# Nanobody mutations against a Stappiaceae division inhibitor

The target is a division inhibitor protein from Stappiaceae, possibly a single domain of it. Its site is a helical surface mixing charged side chains, many acidic, with hydrophobic ones.

Target sequence: MARPKVENAEIRESLLQAAEHRLRRQGSPRFSVTDLAADCRMSQSNVYRFFPNKAALMAGLAERWFEDVEVALQVEISAAESWQSKLAAFVRVQLVIKSERFDDDPDLFRAYLTLAGEHPEPVTIHVSRLRKMLEGILGAVFEGCELKRACELVEDATQLFRDPFLIARLRPRCTEERAEAVLAAVLSELEHPLVR

Starting nanobody: QVQLVESGGGLVQAGGSLRLSCAASGFTALISTIAWFRRAPGKEREFVAAITWARGITRYTDSVKGRFTISRDHAKNTVSLQMNSLRPEDTAVYYCAAARGYYDYDDPDNADYWGQGTRVTVSA

Computed backbone of the complex, before any changes:
Amino acid sequence: MARPKVENAEIRESLLQAAEHRLRRQGSPRFSVTDLAADCRMSQSNVYRFFPNKAALMAGLAERWFEDVEVALQVEISAAESWQSKLAAFVRVQLVIKSERFDDDPDLFRAYLTLAGEHPEPVTIHVSRLRKMLEGILGAVFEGCELKRACELVEDATQLFRDPFLIARLRPRCTEERAEAVLAAVLSELEHPLVR
Amino acid sequence: QVQLVESGGGLVQAGGSLRLSCAASGFTALISTIAWFRRAPGKEREFVAAITWARGITRYTDSVKGRFTISRDHAKNTVSLQMNSLRPEDTAVYYCAAARGYYDYDDPDNADYWGQGTRVTVSA
């Protein structure tokens, strides 16, 4: 006897796979629930059991897209020993994943940017989770208002290497070499503030 | 660059069990899906099971459903295939494969990385 939660998760993933297939072929989220129902050999009403509307389905694609980044960050940050190496992982992992996704399929990457722009809740949750990871890293050495300032410095200084919109627009500048140079400057400032 | 190394193959009698392991090394952050494929003598490679790396969502070919279980371990960068109630027709070389996307992960042509395989022989 199949457990309902496992079967539902498999069906939900099949729907997301079909939707991403459409995104890849079309370069945009312009397709219907009817199209996906046909792709998965499901009734339209059965699809609505998992995603009550197209917006929910698109939000689900964005959630999955972000979850891969979040899992990879957690794994690499946990494996690093020092707060400096954890911070380096926080920047590098985001750069590598997002730049590789762009290089592999720029049109699909831009389609996901459109989904993210149209569905703010998955973006808000993702950004909050990234900030909490950064607070966890810098919390080893900073607290209170100093922690807040340190997080803002890192976020502002490294945005080119972590913001998928900037990576899509300025890809040739989004390199590991440039990210390392910026990170070195940020680490120097955090350890030896120029402004006192 | 990702490298995949399978282990755990061997000879087992029908009804027995084996546990295959696939160890991933290198920069695995790019992997979205890991799958097992198998090739029986004289036959083409066929899909066995897959798991999505982040969410752990599984899929199985019908002939192994209820007998095989795929799982992953983020801390060890491994994917395992627990094979129970083995039958002689499960005899094959089993390959671990990884894909950077979610689309058609049960199609071997969409895999980006392959292991070298581990042999499983199920005797009557």
């Amino acid at each position: 006897m199949a457990r309902p939660k496992v079967e539902n998760a498999e069906i939900r993933e099949s729907l997301l796979q079909a939707a991403e297939h459409r995104l890849r072929r079309q370069g945009s989220p312009r397709f219907s629930v009817t199209d996906l129902a046909a792709d998965c050999r499901m009734s339209q009403s059965n699809v609505y059991r998992f995603f009550p509307n197209k917006a929910a389905l698109m939000a689900g694609l964005a959630e999955r897209w972000f979850e891969d980044v979040e899992v990879a960050l957690q794994v690499e940050i946990s494996a690093a020993e020092s707060w400096q190496s954890k911070l380096a992982a926080f920047v590098r992992v985001q750069l590598v994943i997002k730049s590789e996704r762009f290089d592999d399929d720029p049109d699909l990457f831009r389609a996901y940017l459109t989904l993210a722009g149209e569905h703010p809740e998955p973006v808000t949750i993702h950004v909050s989770r990234l900030r909490k990871m950064l607070e966890g890293i810098l919390g080893a050495v900073f607290e209170g208002c100093e922690l807040k300032r340190a997080c803002e410095l890192v976020e502002d200084a490294t945005q080119l290497f972590r913001d998928p919109f900037l990576i899509a627009r300025l890809r040739p500048r989004c390199t590991e070499e440039r990210a390392e140079a910026v990170l070195a400057a940020v680490l120097s400032e955090l350890e030896h503030p120029l402004v006192r | 660059q990702v490298q995949l190394v399978e282990s755990g193959g061997g000879l087992v009698q029908a009804g027995g069990s084996l546990r295959l392991s696939c160890a991933a090394s290198g920069f695995t952050a790019l992997i979205s899906t890991i799958a097992w494929f198998r090739r029986a003598p004289g036959k083409e490679r066929e899909f066995v099971a897959a798991i999505t790396w982040a969410r752990g969502i599984t899929r199985y070919t019908d002939s192994v459903k209820g007998r095989f279980t795929i799982s992953r371990d983020h801390a060890k960068n491994t994917v395992s295939l627990q094979m129970n109630s083995l039958r002689p027709e499960d005899t094959a070389v089993y390959y671990c494969a990884a894909a950077r996307g979610y689309y058609d992960y049960d199609d071997p042509d969409n895999a980006d990385y392959w292991g070298q395989g581990t042999r499983v022989t199920v005797s009557a």

All structures and binding effects here are model predictions, so experiments could disagree. Numbering runs sequentially along each chain rather than following an antibody scheme.

## A54H/Y102R

Q: How does the starting design respond to A54H/Y102R, in CDR2 and CDR3?

A: Predicted affinity is lower. Originally, the alanine rests against target D68 and V71, while the tyrosine touches target R64 and hydrogen-bonds to D68. The mutant cannot be placed reliably, and neither mutation can be blamed alone.

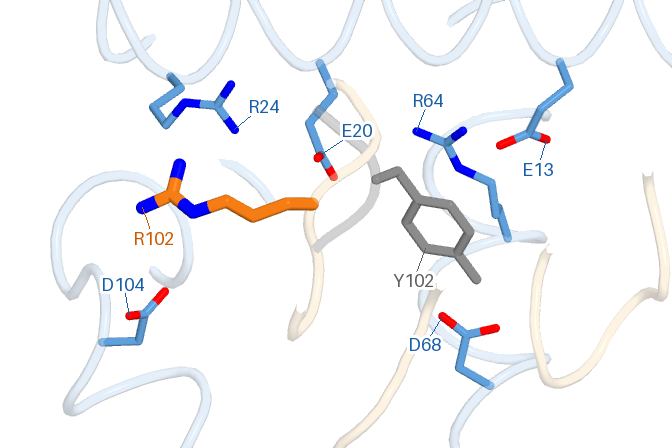
Y102R near target R64 and D68, with the old side chain gray, the new one orange and target residues blue. Only one of the repeated predictions is pictured each time, with dashes for its possible hydrogen bonds; only those that persist from model to model count as bonds in the text.

## I57V

Q: What follows when I57V trims a carbon from CDR2?

A: The modelled interface improves, making this mutant the running best. Both side chains lie against target A9, E10 and E13, so the contacts leave the gain unexplained.

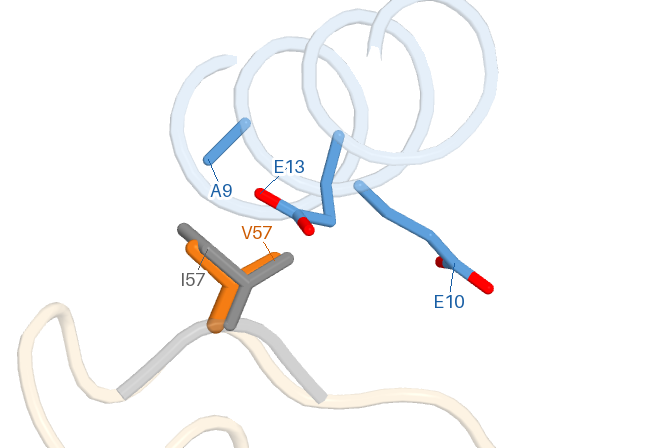
I57V beside target A9, E10 and E13.

## R55T

Q: What does R55T, a short neutral replacement in CDR2, do?

A: It brings a large predicted loss. Arginine forms salt bridges with target E63 and E67, despite the target's positive R12 nearby. The mutant's placement is uncertain; threonine probably lacks the necessary charge and reach.

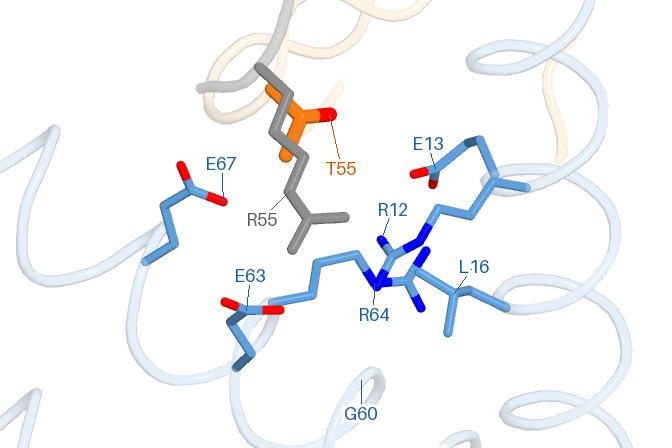
R55T, overlaid on the earlier pose, near target R12, E63 and E67.

## S32L

Q: How does S32L, swapping polar for hydrophobic in CDR1, fare?

A: Predicted affinity is higher, and S32L joins the running best. Serine only grazes target D68, whereas leucine sits against it, suggesting that even an acidic residue offers useful packing surface.

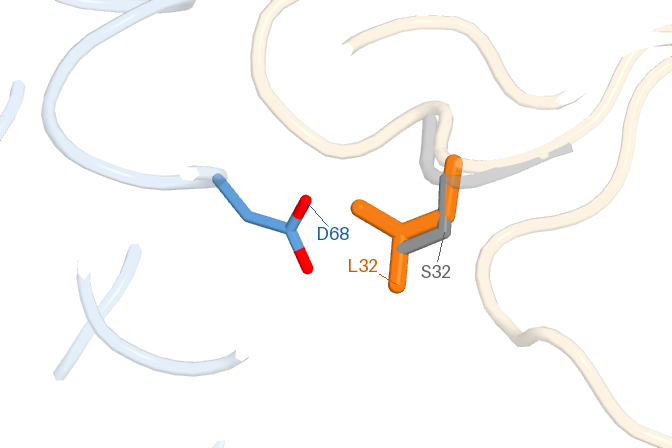
S32L beside target D68.

## A54V

Q: What happens when A54V adds branching in CDR2?

A: The modelled interface deteriorates sharply. Alanine touches target V71; valine also meets E67 and D68. Binder R55 shifts toward target R64 and D68, and binder F27 leaves target R92. The extra bulk may disturb the surrounding fit.

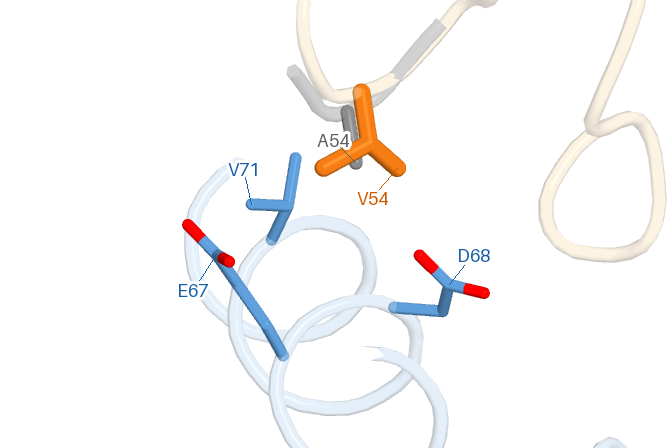
A54V with target E67, D68 and V71.

## Y105I

Q: How does removing a CDR3 ring through Y105I affect the design?

A: Predicted affinity is about the same, so the running best stands. Tyrosine merely brushes target Q17 and isoleucine finds no lasting partner, suggesting a peripheral position.

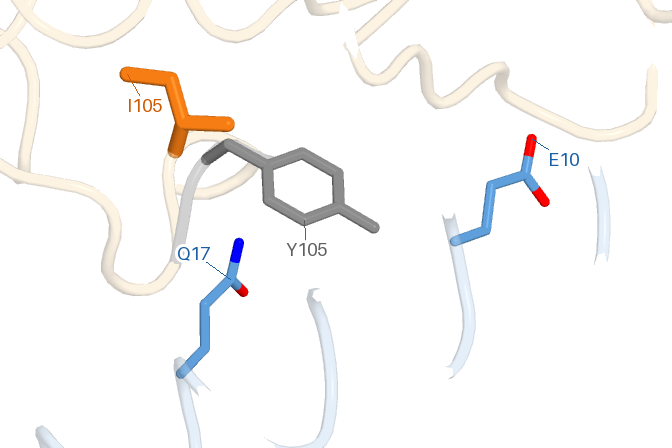
Y105I near target E10 and Q17.

## R59K

Q: What comes of R59K, exchanging positive residues in CDR2?

A: The predicted effect is neutral, and arginine stays. Lysine presses against target E10, which arginine only skims, but binder V57 loses its own E10 contact. These changes may cancel.

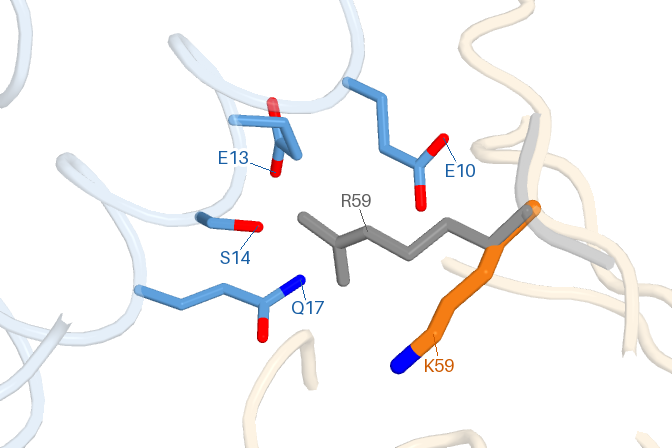
R59K near target E10 and S14.

## L30S/T52H

Q: How does L30S/T52H, spanning CDR1 and CDR2, compare with the running best?

A: Predicted affinity is far lower. Beforehand, leucine lies against target I97 and E100, and threonine against target E13. No dependable pose emerges for the mutant; lost leucine packing, histidine's bulk or both could be responsible.

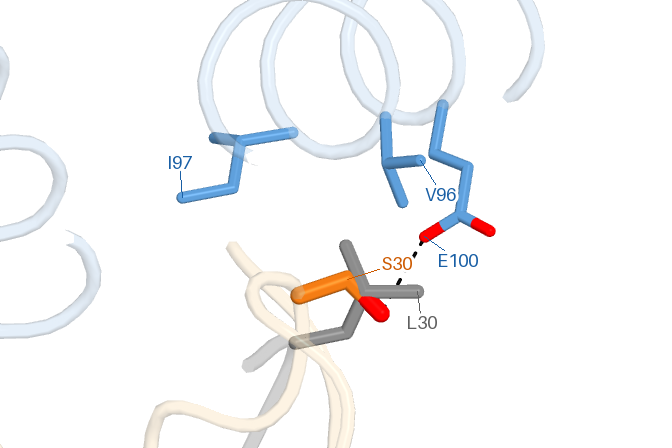
L30S beside target V96, I97 and E100.

## Y102K

Q: What does Y102K, placing a flexible positive chain in CDR3, do?

A: The predicted effect is negative. Tyrosine contacts target Q17 and R64 and hydrogen-bonds to D68, while lysine holds no steady contact. Binder Y103 leaves target H21 to take over R64 and D68, apparently without fully compensating.

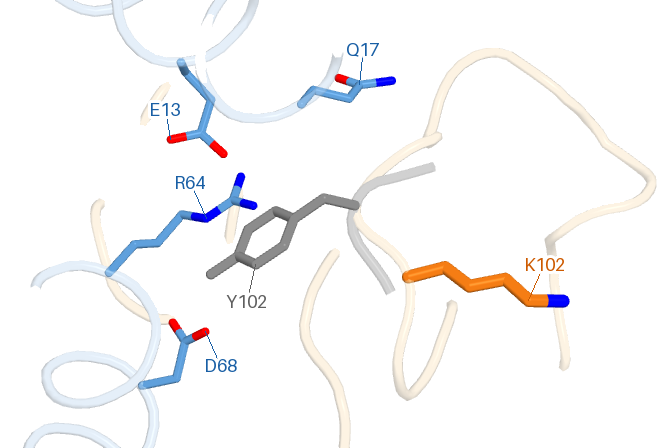
Y102K with target Q17, R64 and D68.

## Y102D

Q: What about the opposite charge, Y102D?

A: This is also a predicted loss. Aspartate forms a salt bridge with target R64 and a backbone hydrogen bond with Q17, but gives up the D68 bond and sits near target E13 and E20. Repulsion and the missing bond probably outweigh the new pairings.

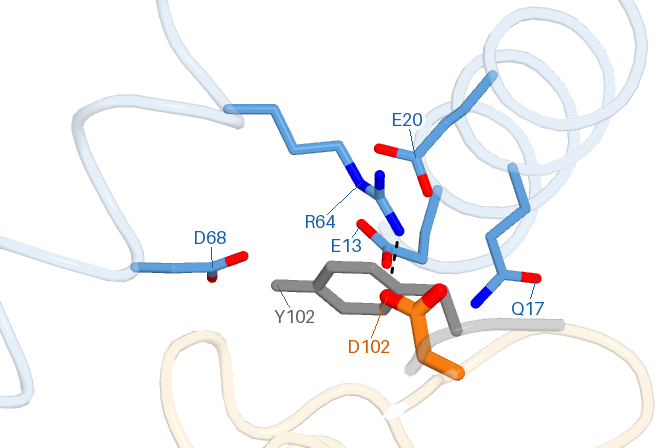
Y102D among target E13, E20, R64 and D68.

## Y102H

Q: How does a smaller polar ring, Y102H, fare?

A: The modelled interface is about as good, and tyrosine stays. Histidine keeps the packing against target R64 and the hydrogen bond to D68, adding bonds to target E13 and, through backbone, Q17. A ring that donates a hydrogen bond seems to suit this spot.

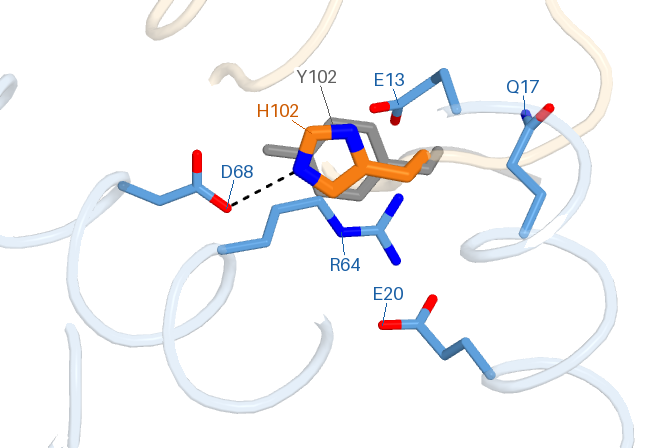
Y102H among target E13, Q17, R64 and D68.

## A29F

Q: What follows when A29F puts a large ring in CDR1?

A: Predicted affinity is lower. Alanine touches target I97; phenylalanine also reaches A72, E76 and V96, with a backbone hydrogen bond to E100. However, binder F27 loses target R92 and V96, and binder L30 loses I97, so the ring appears to displace its neighbours.

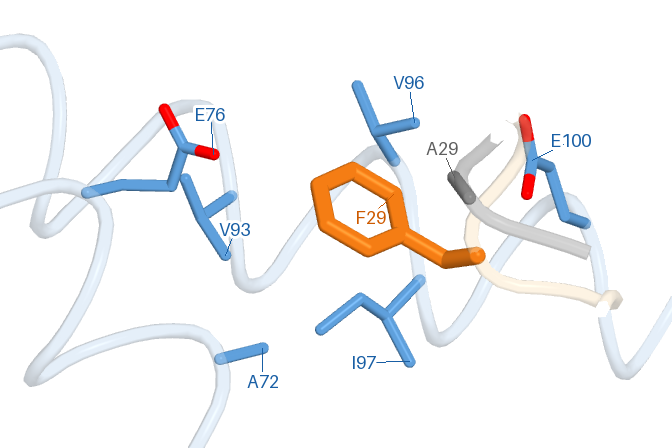
A29F near target E76, V96 and I97, with the old binder overlaid on the new pose.

## R100K/A111Y

Q: What does the CDR3 pair R100K/A111Y do?

A: It yields a predicted gain, and both mutations enter the running best. Arginine's salt bridge with target E100 gives way to a glancing lysine contact, and binder Y103 loses target H21. Neither residue at binder position 111 steadily touches the target. These contacts do not explain the gain, and neither mutation can be credited alone.

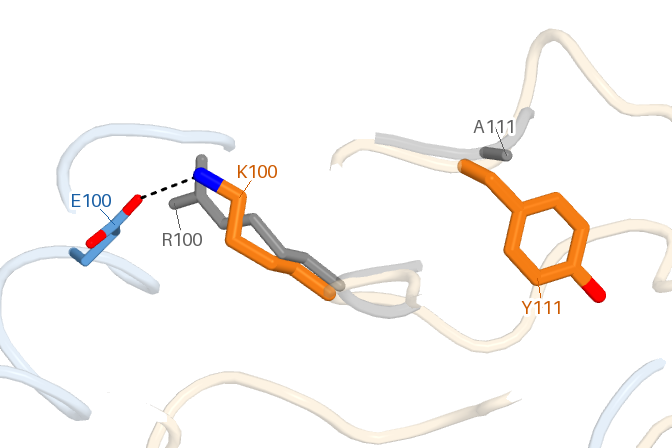
R100K/A111Y with target E100.

## Y102D/Y103T

Q: What happens when Y102D/Y103T replaces adjacent CDR3 tyrosines?

A: The predicted effect is strongly negative. Aspartate again trades the hydrogen bond to target D68 for a salt bridge with R64, close to acidic E13 and E20. Threonine loses binder Y103's packing against target R24 and its backbone bond with Q17. Both mutations may contribute.

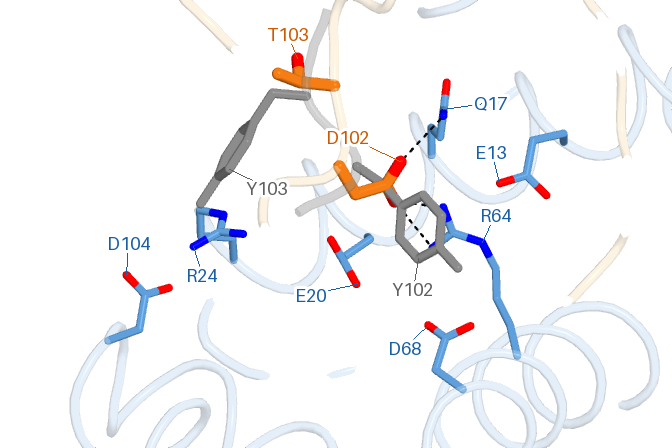
Y102D/Y103T near target Q17, R24, R64 and D68.

## Y103F

Q: How does Y103F, deleting only a hydroxyl in CDR3, compare?

A: Predicted affinity is essentially unchanged, so tyrosine remains. Phenylalanine still leans on target R24, although the backbone bond with target Q17 disappears. The ring may matter more than its hydroxyl.

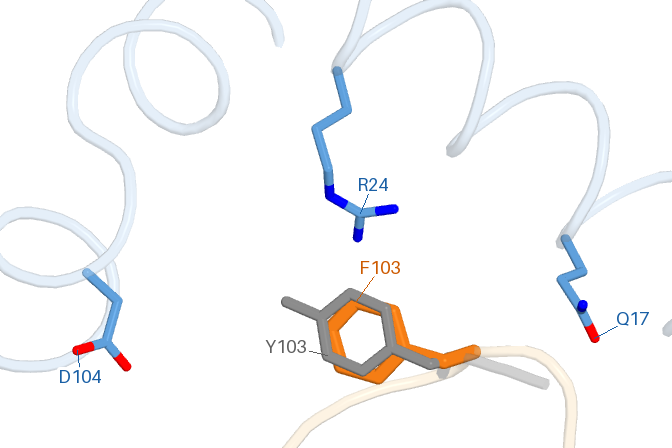
Y103F beside target Q17 and R24.

## L30Y

Q: What results from enlarging a CDR1 side chain with L30Y?

A: The predicted loss is large. Tyrosine keeps leucine's contact with target E100 but meets V96 instead of I97. Leucine's shape probably fits this patch better than a long, flat side chain.

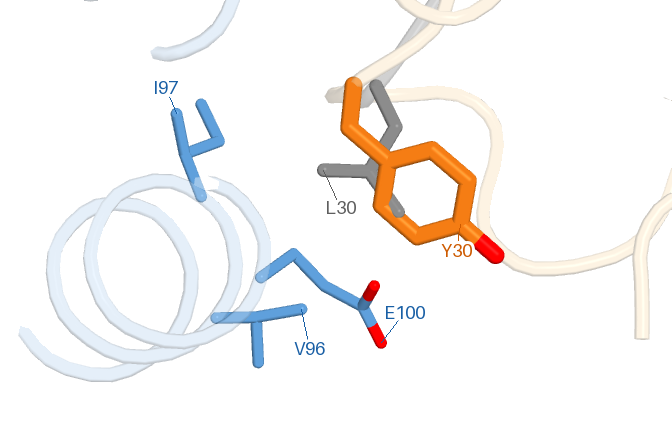
L30Y beside target V96, I97 and E100.

## R55F

Q: How does an aromatic replacement in CDR2, R55F, fare?

A: Predicted affinity is much lower. Arginine lies along target R64 and E67, forming a salt bridge with the latter, whereas the mutant has no trustworthy placement. Together with R55T, this suggests a need for positive charge that bulk cannot meet.

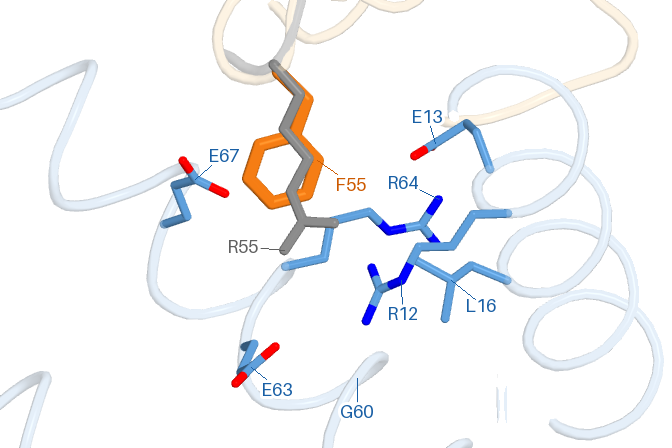
R55F, overlaid on the earlier pose, near target R64 and E67.

## A29V

Q: What does A29V, a modest enlargement in CDR1, do?

A: There is no clear predicted gain or loss, and alanine stays. Valine keeps target I97 and adds E76 and V93, while binder R55 loses its packing against target R64. A little extra volume seems tolerated but brings no evident benefit.

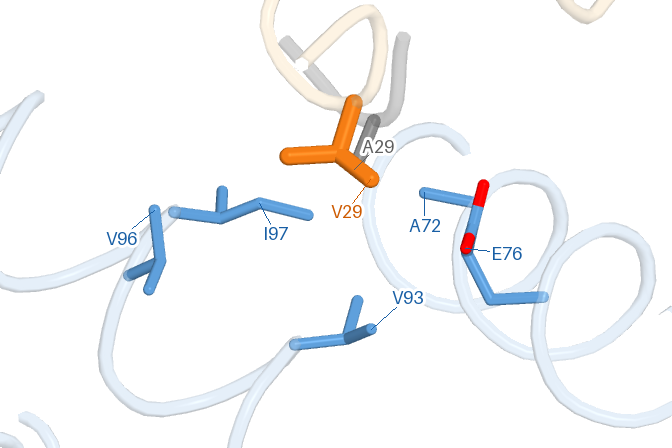
A29V near target E76, V93 and I97.

## The overall best design

The best design carries S32L/I57V/R100K/A111Y. Its predicted affinity is far higher than the start's, and its interface is modelled with confidence.

Final sequence: QVQLVESGGGLVQAGGSLRLSCAASGFTALILTIAWFRRAPGKEREFVAAITWARGVTRYTDSVKGRFTISRDHAKNTVSLQMNSLRPEDTAVYYCAAAKGYYDYDDPDNYDYWGQGTRVTVSA

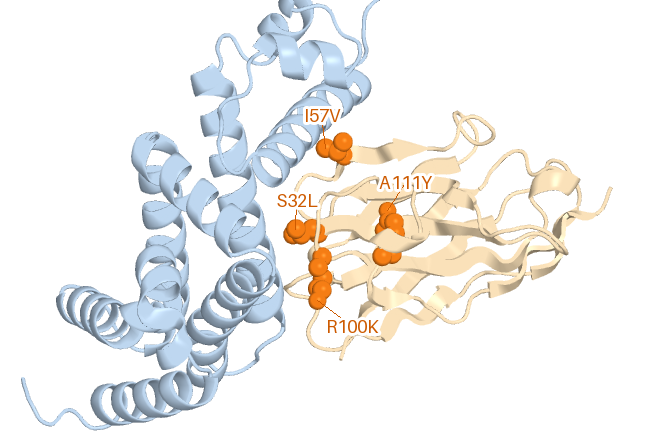
The whole final complex, with the target pale blue, the binder pale orange and side chains that differ from the start as orange spheres.

## What this target wants from a binder

In CDR1, the predictions favor hydrophobic side chains of fitting size: binder F27 on target V96, alanine or valine at 29 on target I97, leucine at 30 on target I97 and E100, and leucine at 32 on target D68.

In CDR2, they favor a small alanine at 54 against target V71, arginine at 55 pairing with target E67, and valine at 57 against target A9, E10 and E13.

In CDR3, they favor tyrosine or histidine at 102, spanning target R64 and D68, and an aromatic ring at 103 against target R24. Binder K100 and Y111 are favored as a pair, for unclear reasons, while positions 59 and 105 tolerate the replacements tried.

The predictions argue against large rings at binder positions 29 and 30, added bulk at 54, uncharged replacements at 55, and lysine or aspartate at 102. Extra contacts alone do not ensure higher predicted affinity, especially when neighbouring residues lose theirs.